# Reading a nanobody interface on a Fusarium Kp4 protein

The target is a killer toxin Kp4 domain-containing protein from Fusarium: MQITTIVATALLAAGQAVAGINCKGSSQCAGGINGAYLSSLVNLAQYVDPNRWYKNGEHIVCADRLCAFLQNTGGMPGSSIRPLLRELENHGCNKCGSIPVFFPDDNDEKSHGILTANYVLNPKCSWAVC

The starting binder is a 122-residue nanobody: QVQLVESGGGLVQAGGSLRLSCAASGLIFSTFWLGWFRQAPGKEREFVAAINWGGITQYADSVKGRFTISRDNSKNTQYLQMNSLKPEDTAVYYCAALRPRLSRGSPGRMYWGQGTQVTVSS

Structure prediction before any mutation:
Amino acid sequence: MQITTIVATALLAAGQAVAGINCKGSSQCAGGINGAYLSSLVNLAQYVDPNRWYKNGEHIVCADRLCAFLQNTGGMPGSSIRPLLRELENHGCNKCGSIPVFFPDDNDEKSHGILTANYVLNPKCSWAVC
Amino acid sequence: QVQLVESGGGLVQAGGSLRLSCAASGLIFSTFWLGWFRQAPGKEREFVAAINWGGITQYADSVKGRFTISRDNSKNTQYLQMNSLKPEDTAVYYCAALRPRLSRGSPGRMYWGQGTQVTVSS
């Protein structure tokens, strides 16, 4: 008798909100961001200073008008940014999305806040770490 | 089980000083980011100061120049020296220890103390 446990990692590519991750953002995420994707931010995040402390609303990395920044946190170190963005990408988000900063161990956004990738009108930097 | 315990809070007149301490049991501070946060009644908890495992510090603008964070890894303790205190510094102060998430195999975690009251009278 063979018991095959298939771990269902087939979360939908449409970026459904599962375990606290969502792929929601500004209405401008589809049409207001040109040539940049979440993968662009993941790549740029390899150059984030791991020792830098980031505050809420501070632009961390930007590609075109797509930026990553924290919301409703006390702040987070630079070393946390790329791993969180990679989780958003692995979830299937294309451009915009949000992830609890202690995903997956504690997904309470109200207590701990999020890292978000979203459209911004005035990015602090262009295709770079800000 | 992890426990962070603050001490050194109390009542002080404006212009005075306090030194807060935070000792840990159940974890070893040497590889953690350490920090202090505060919460006044009716307000959100706000960042005060942080110090990384290598001694690099960062402060909120409202306390820069007046407060100093430090760590003593041999005592598994961190400190917040608060000078030139103002009534607006009145809050519950929480120490924190952060293990940043670096990969799925190394999950991030924030540990919090119970808080210690600091009251600055005019």

The site combines target loops carrying N51, W53, M76, P77 and F102 to D105 with a helical stretch carrying S80, P83, L84 and E87. Numbering is sequential along each chain and does not follow an antibody scheme. All structures and binding outcomes here come from calculation, not experiment.

Each design is built from the best one so far, called the reference, and compared with it.

## Design 1: position 33

The substitution is W to F at position 33, in the binder's CDR1 loop, where tryptophan rests against target N51, W53 and P77. Predicted affinity falls. Phenylalanine cannot be placed reliably, but its smaller ring may cover less of this patch.

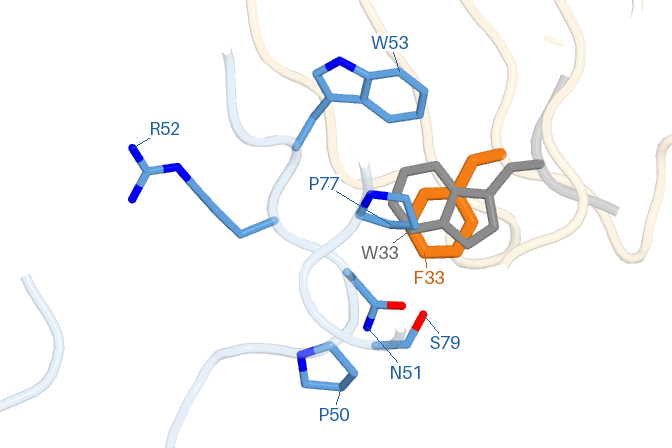
W to F at position 33, with the old side chain gray, the new one orange, and target residues including N51, W53 and P77 blue. Dashes in these pictures mark polar contacts in a single prediction; the text follows the consensus of the predictions, so the two can differ.

## Design 2: position 98

L to M at position 98 changes a CDR3 residue nestled among target W53, M76, P77 and F102. The design ranks lower. Its geometry is uncertain, though flexible methionine may fit this hydrophobic cluster less snugly than branched leucine.

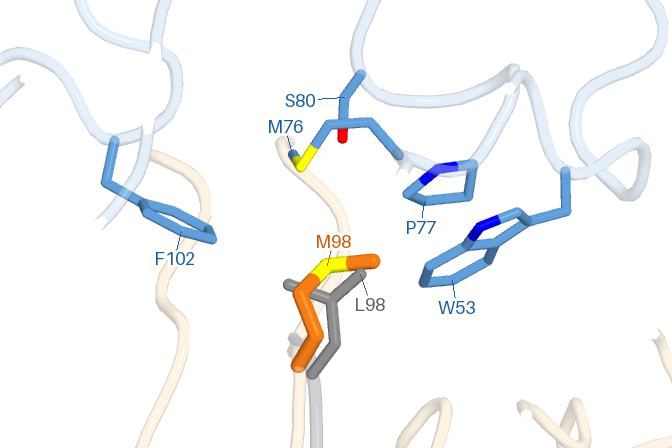
L to M at position 98, beside target W53, M76, P77 and F102.

## Design 3: position 107

P to R at position 107 replaces a CDR3 proline lying against target D105. The calculation disfavors it. Arginine could in principle pair with that aspartate, but no dependable model shows this, and losing proline may loosen the loop.

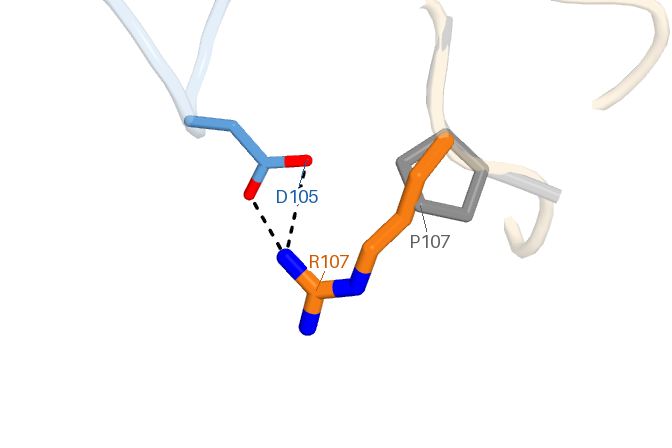
P to R at position 107, beside target D105.

## Design 4: positions 52, 102 and 110

This design combines N to Q at position 52 in CDR2 with L to I at position 102 and M to F at position 110 in CDR3. The asparagine hydrogen-bonds to target N51, the leucine grazes target S79 and P83, and the methionine leans on target F102.

The result is expected to be a weaker binder, so the starting nanobody remains the reference. No reliable structure emerges, and no single substitution can be blamed.

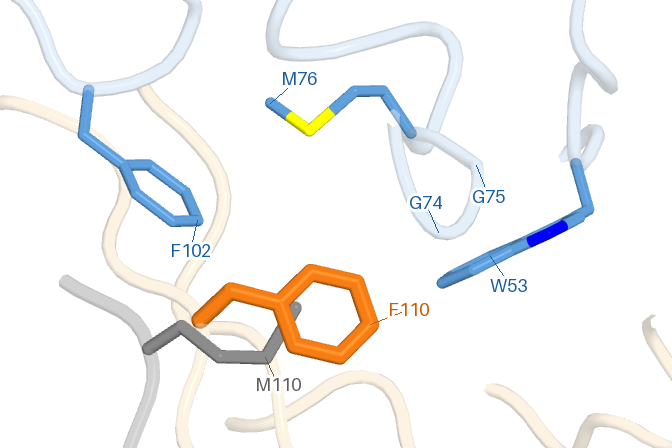
M to F at position 110, near target W53, M76 and F102.

## Design 5: position 58

Q to N at position 58 shortens a CDR2 side chain that touches target W53 and hydrogen-bonds to its backbone. Predicted affinity rises sharply, and this becomes the reference.

Asparagine keeps both interactions, adds a hydrogen bond to the backbone of target N51, and contacts target R52. With one less methylene, the amide probably sits better along this loop and has less freedom to lose on binding.

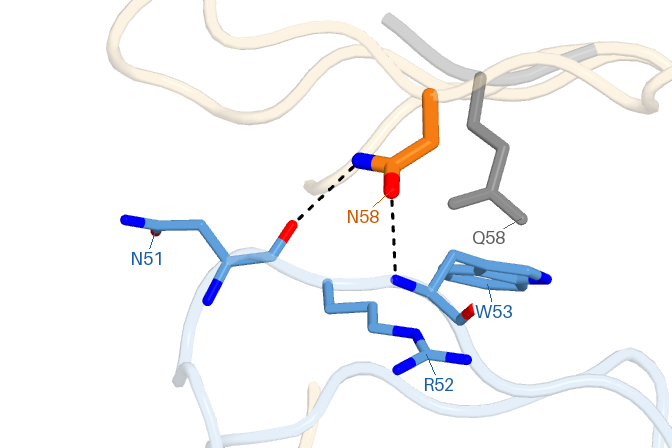
Q to N at position 58, beside target N51, R52 and W53.

## Design 6: positions 52, 101 and 102

Here the substitutions are N to S at position 52, R to Y at position 101 and L to T at position 102. The asparagine hydrogen-bonds to target N51, and in this reference the leucine rests on target S79. The CDR3 arginine forms a salt bridge with target E87 and a hydrogen bond to the backbone of target F103. The design ranks higher, and all three substitutions carry forward.

Binder Y101 lies against target P83, L84, E87 and F103, hydrogen-bonds to E87, and uses its backbone to bond to S80. Binder S52 and T102 only brush the target. Elsewhere, binder R104 gains contact with target F103, and binder P107 with target P104. The tyrosine's broad packing is a plausible cause, but this design alone cannot assign credit.

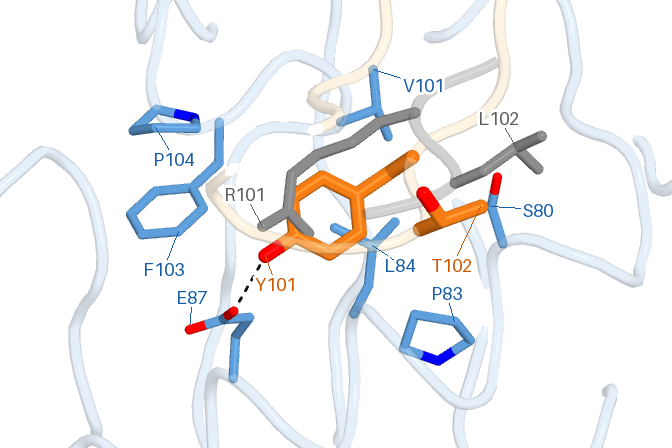
R to Y at position 101 and L to T at position 102, near target P83, L84, E87 and F103.

## Design 7: positions 102, 104 and 109

CDR3 receives T to P at position 102, R to S at position 104 and R to D at position 109. Binder R104 forms a salt bridge with target E87 and touches target F103, while binder T102 and R109 skim target P83 and F102, respectively.

The calculation strongly disfavors this combination and gives no trustworthy arrangement. Removing the salt bridge is one suspect, though proline's backbone constraint or the charge reversal could also matter.

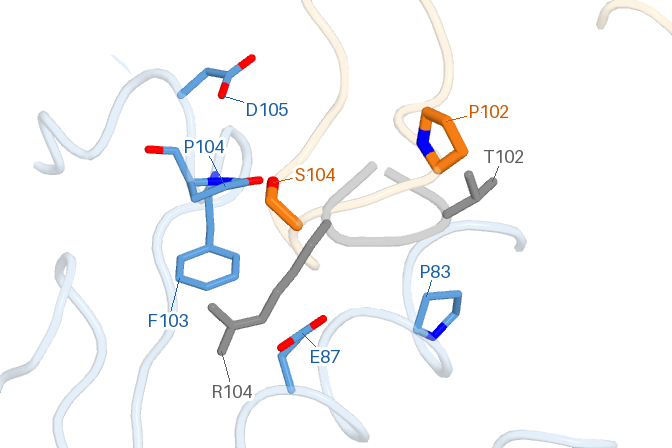
R to S at position 104 and T to P at position 102, laid onto the reference pose near target P83, E87 and F103.

## Design 8: position 101

Y to Q at position 101 replaces the ring that spans target P83, L84, E87 and F103. Predicted affinity falls steeply. The new contacts are unresolved; glutamine can still hydrogen-bond, but probably cannot replace the ring's flat packing surface.

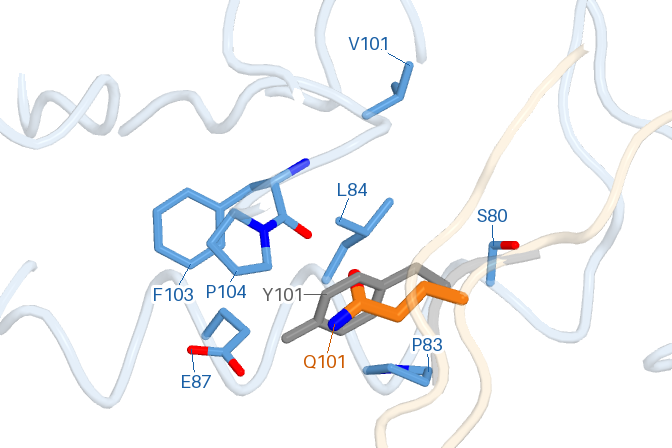
Y to Q at position 101, among target P83, L84, E87 and F103.

## Design 9: positions 98, 101 and 102

L to S at position 98 joins Y to S at position 101 and T to I at position 102. The leucine sits in the target's hydrophobic cluster around M76, the tyrosine bridges the target helix and F103, and the threonine hardly reaches target P83.

This design ranks far lower. With no credible pose, the likely explanation is that two small serines leave much of the packing unfilled, although the individual effects cannot be separated.

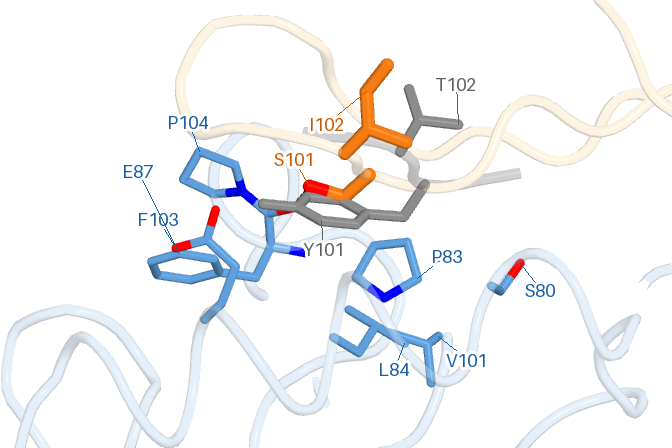
Y to S at position 101 and T to I at position 102, near target P83, L84, E87 and F103.

## Design 10: position 107

P to H at position 107 alters the proline that now meets both target P104 and D105. A much weaker binder is expected, and its placement is unclear. Since arginine also ranks lower here, proline's compact, rigid shape may be what suits this spot.

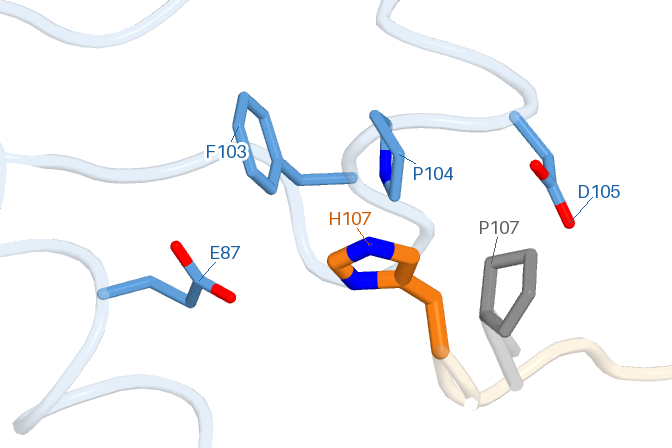
P to H at position 107, near target F103, P104 and D105.

## Design 11: position 101

Y to R at position 101 restores the starting residue in place of the tyrosine that contacts the target helix and F103. The design is heavily disfavored by the calculation.

Arginine still touches target P83, L84 and E87, forms a salt bridge with E87 and hydrogen-bonds to the F103 backbone. However, it does not pack against F103, and binder R104 loses both its own E87 salt bridge and its F103 contact. The two arginines may compete for one carboxylate, whereas tyrosine seems to complement R104. This comparison isolates tyrosine's predicted advantage in the current reference.

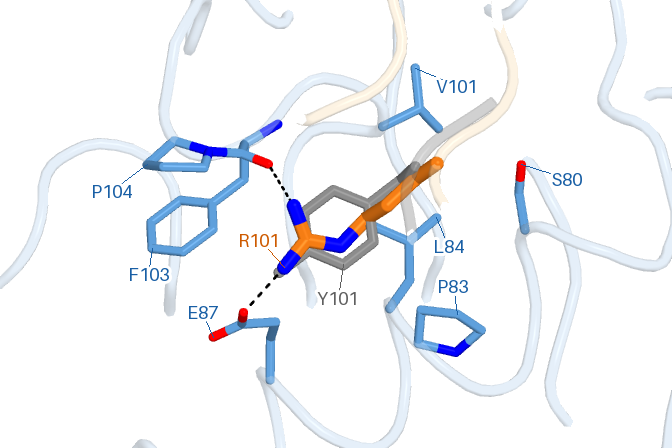
Y to R at position 101, among target S80, P83, E87 and F103.

## Design 12: position 52

S to T at position 52 adds a methyl group to a residue that only grazes target N51. Predicted affinity falls a long way, and the complex cannot be modelled with confidence. So faint a contact does not explain the drop, though branching near the backbone might disturb CDR2.

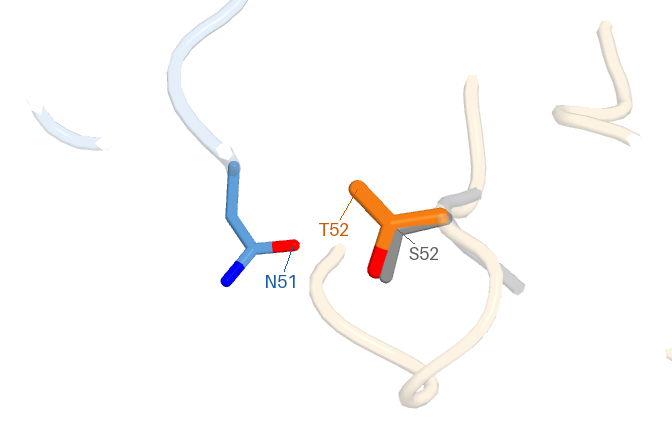
S to T at position 52, laid onto the reference pose beside target N51.

## Design 13: position 101

Y to L at position 101 puts an aliphatic side chain where tyrosine meets the target helix and F103 and hydrogen-bonds to target E87. The design ranks much lower, with no secure pose. Alongside glutamine and arginine, leucine suggests that neither polarity nor hydrophobicity alone matches an aromatic ring bearing a hydroxyl.

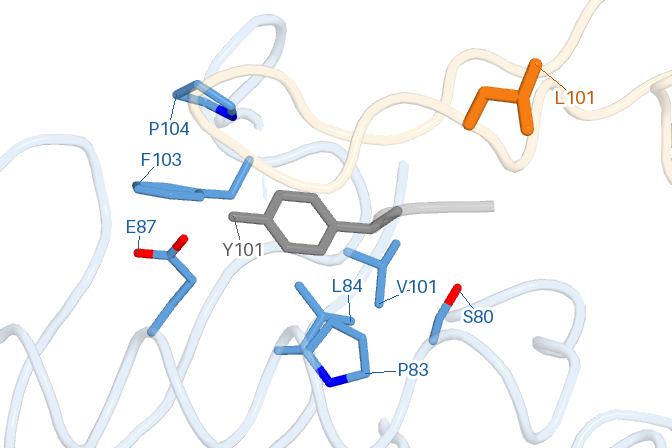
Y to L at position 101, laid onto the reference pose near target P83, L84, E87 and F103.

## Design 14: position 100

P to F at position 100 enlarges a CDR3 residue resting on target P77. This is expected to be a far weaker binder. Its contacts are unknown, but phenylalanine may crowd the site or release the backbone constraint that positions binder Y101.

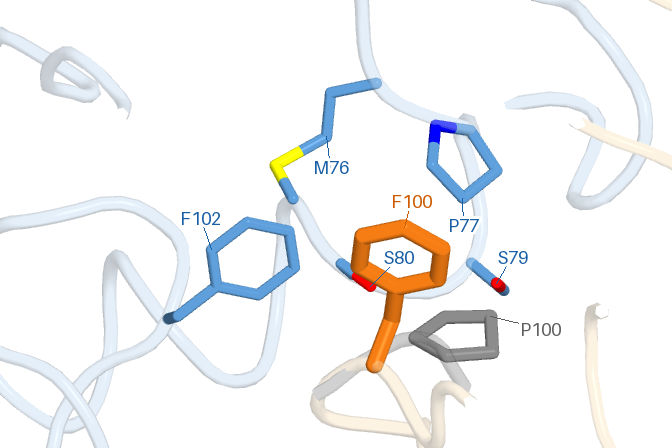
P to F at position 100, near target M76, P77, S80 and F102.

## Design 15: position 56

I to T at position 56 changes a CDR2 residue lying against target N51. The calculation favors it, and it becomes the reference.

Threonine touches the same residue, so the contacts do not explain the gain. A smaller, polar side chain may simply be a better neighbor for asparagine.

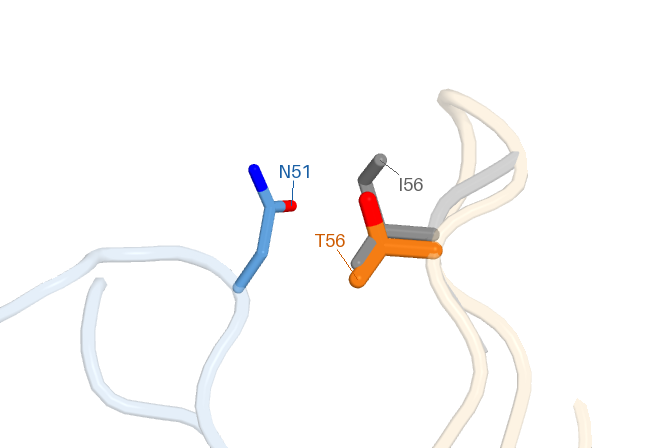
I to T at position 56, beside target N51.

## What this target wants from a binder

Design 15 is the best overall, with predicted affinity far above the start. It carries S52, T56, N58, Y101 and T102, and its interface is modelled with confidence.

Its sequence is: QVQLVESGGGLVQAGGSLRLSCAASGLIFSTFWLGWFRQAPGKEREFVAAISWGGTTNYADSVKGRFTISRDNSKNTQYLQMNSLKPEDTAVYYCAALRPYTSRGSPGRMYWGQGTQVTVSS

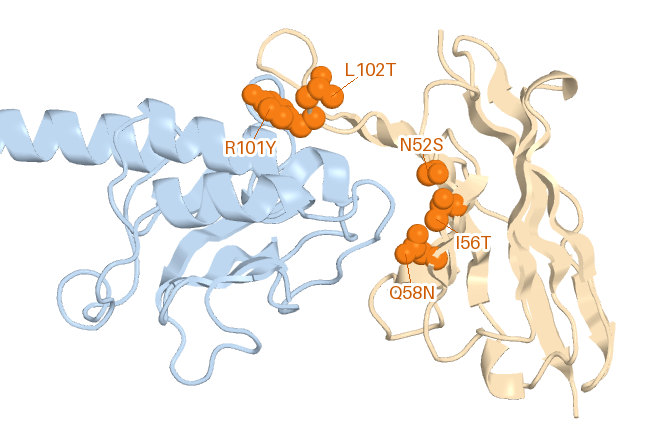
The final complex, with the target pale blue, the binder pale orange, and side chains that differ from the start as orange spheres.

Around target N51 and W53, the predictions favor a short amide at binder position 58 to bond with the backbone, threonine at 56, and serine over threonine at 52. The hydrophobic surface of target W53, M76, P77 and F102 suits binder W33, L98 and P100. Binder F47, A50 and M110 also cover it, though none is tested alone.

At the target helix and F103, the predictions favor tyrosine at binder position 101, which both packs and hydrogen-bonds, with binder R104 supplying the charge opposite target E87.

They argue against replacing the binder's prolines at 100 and 107 with larger residues, placing a second arginine at 101, or assuming that conservative swaps at 33, 52 and 98 are harmless.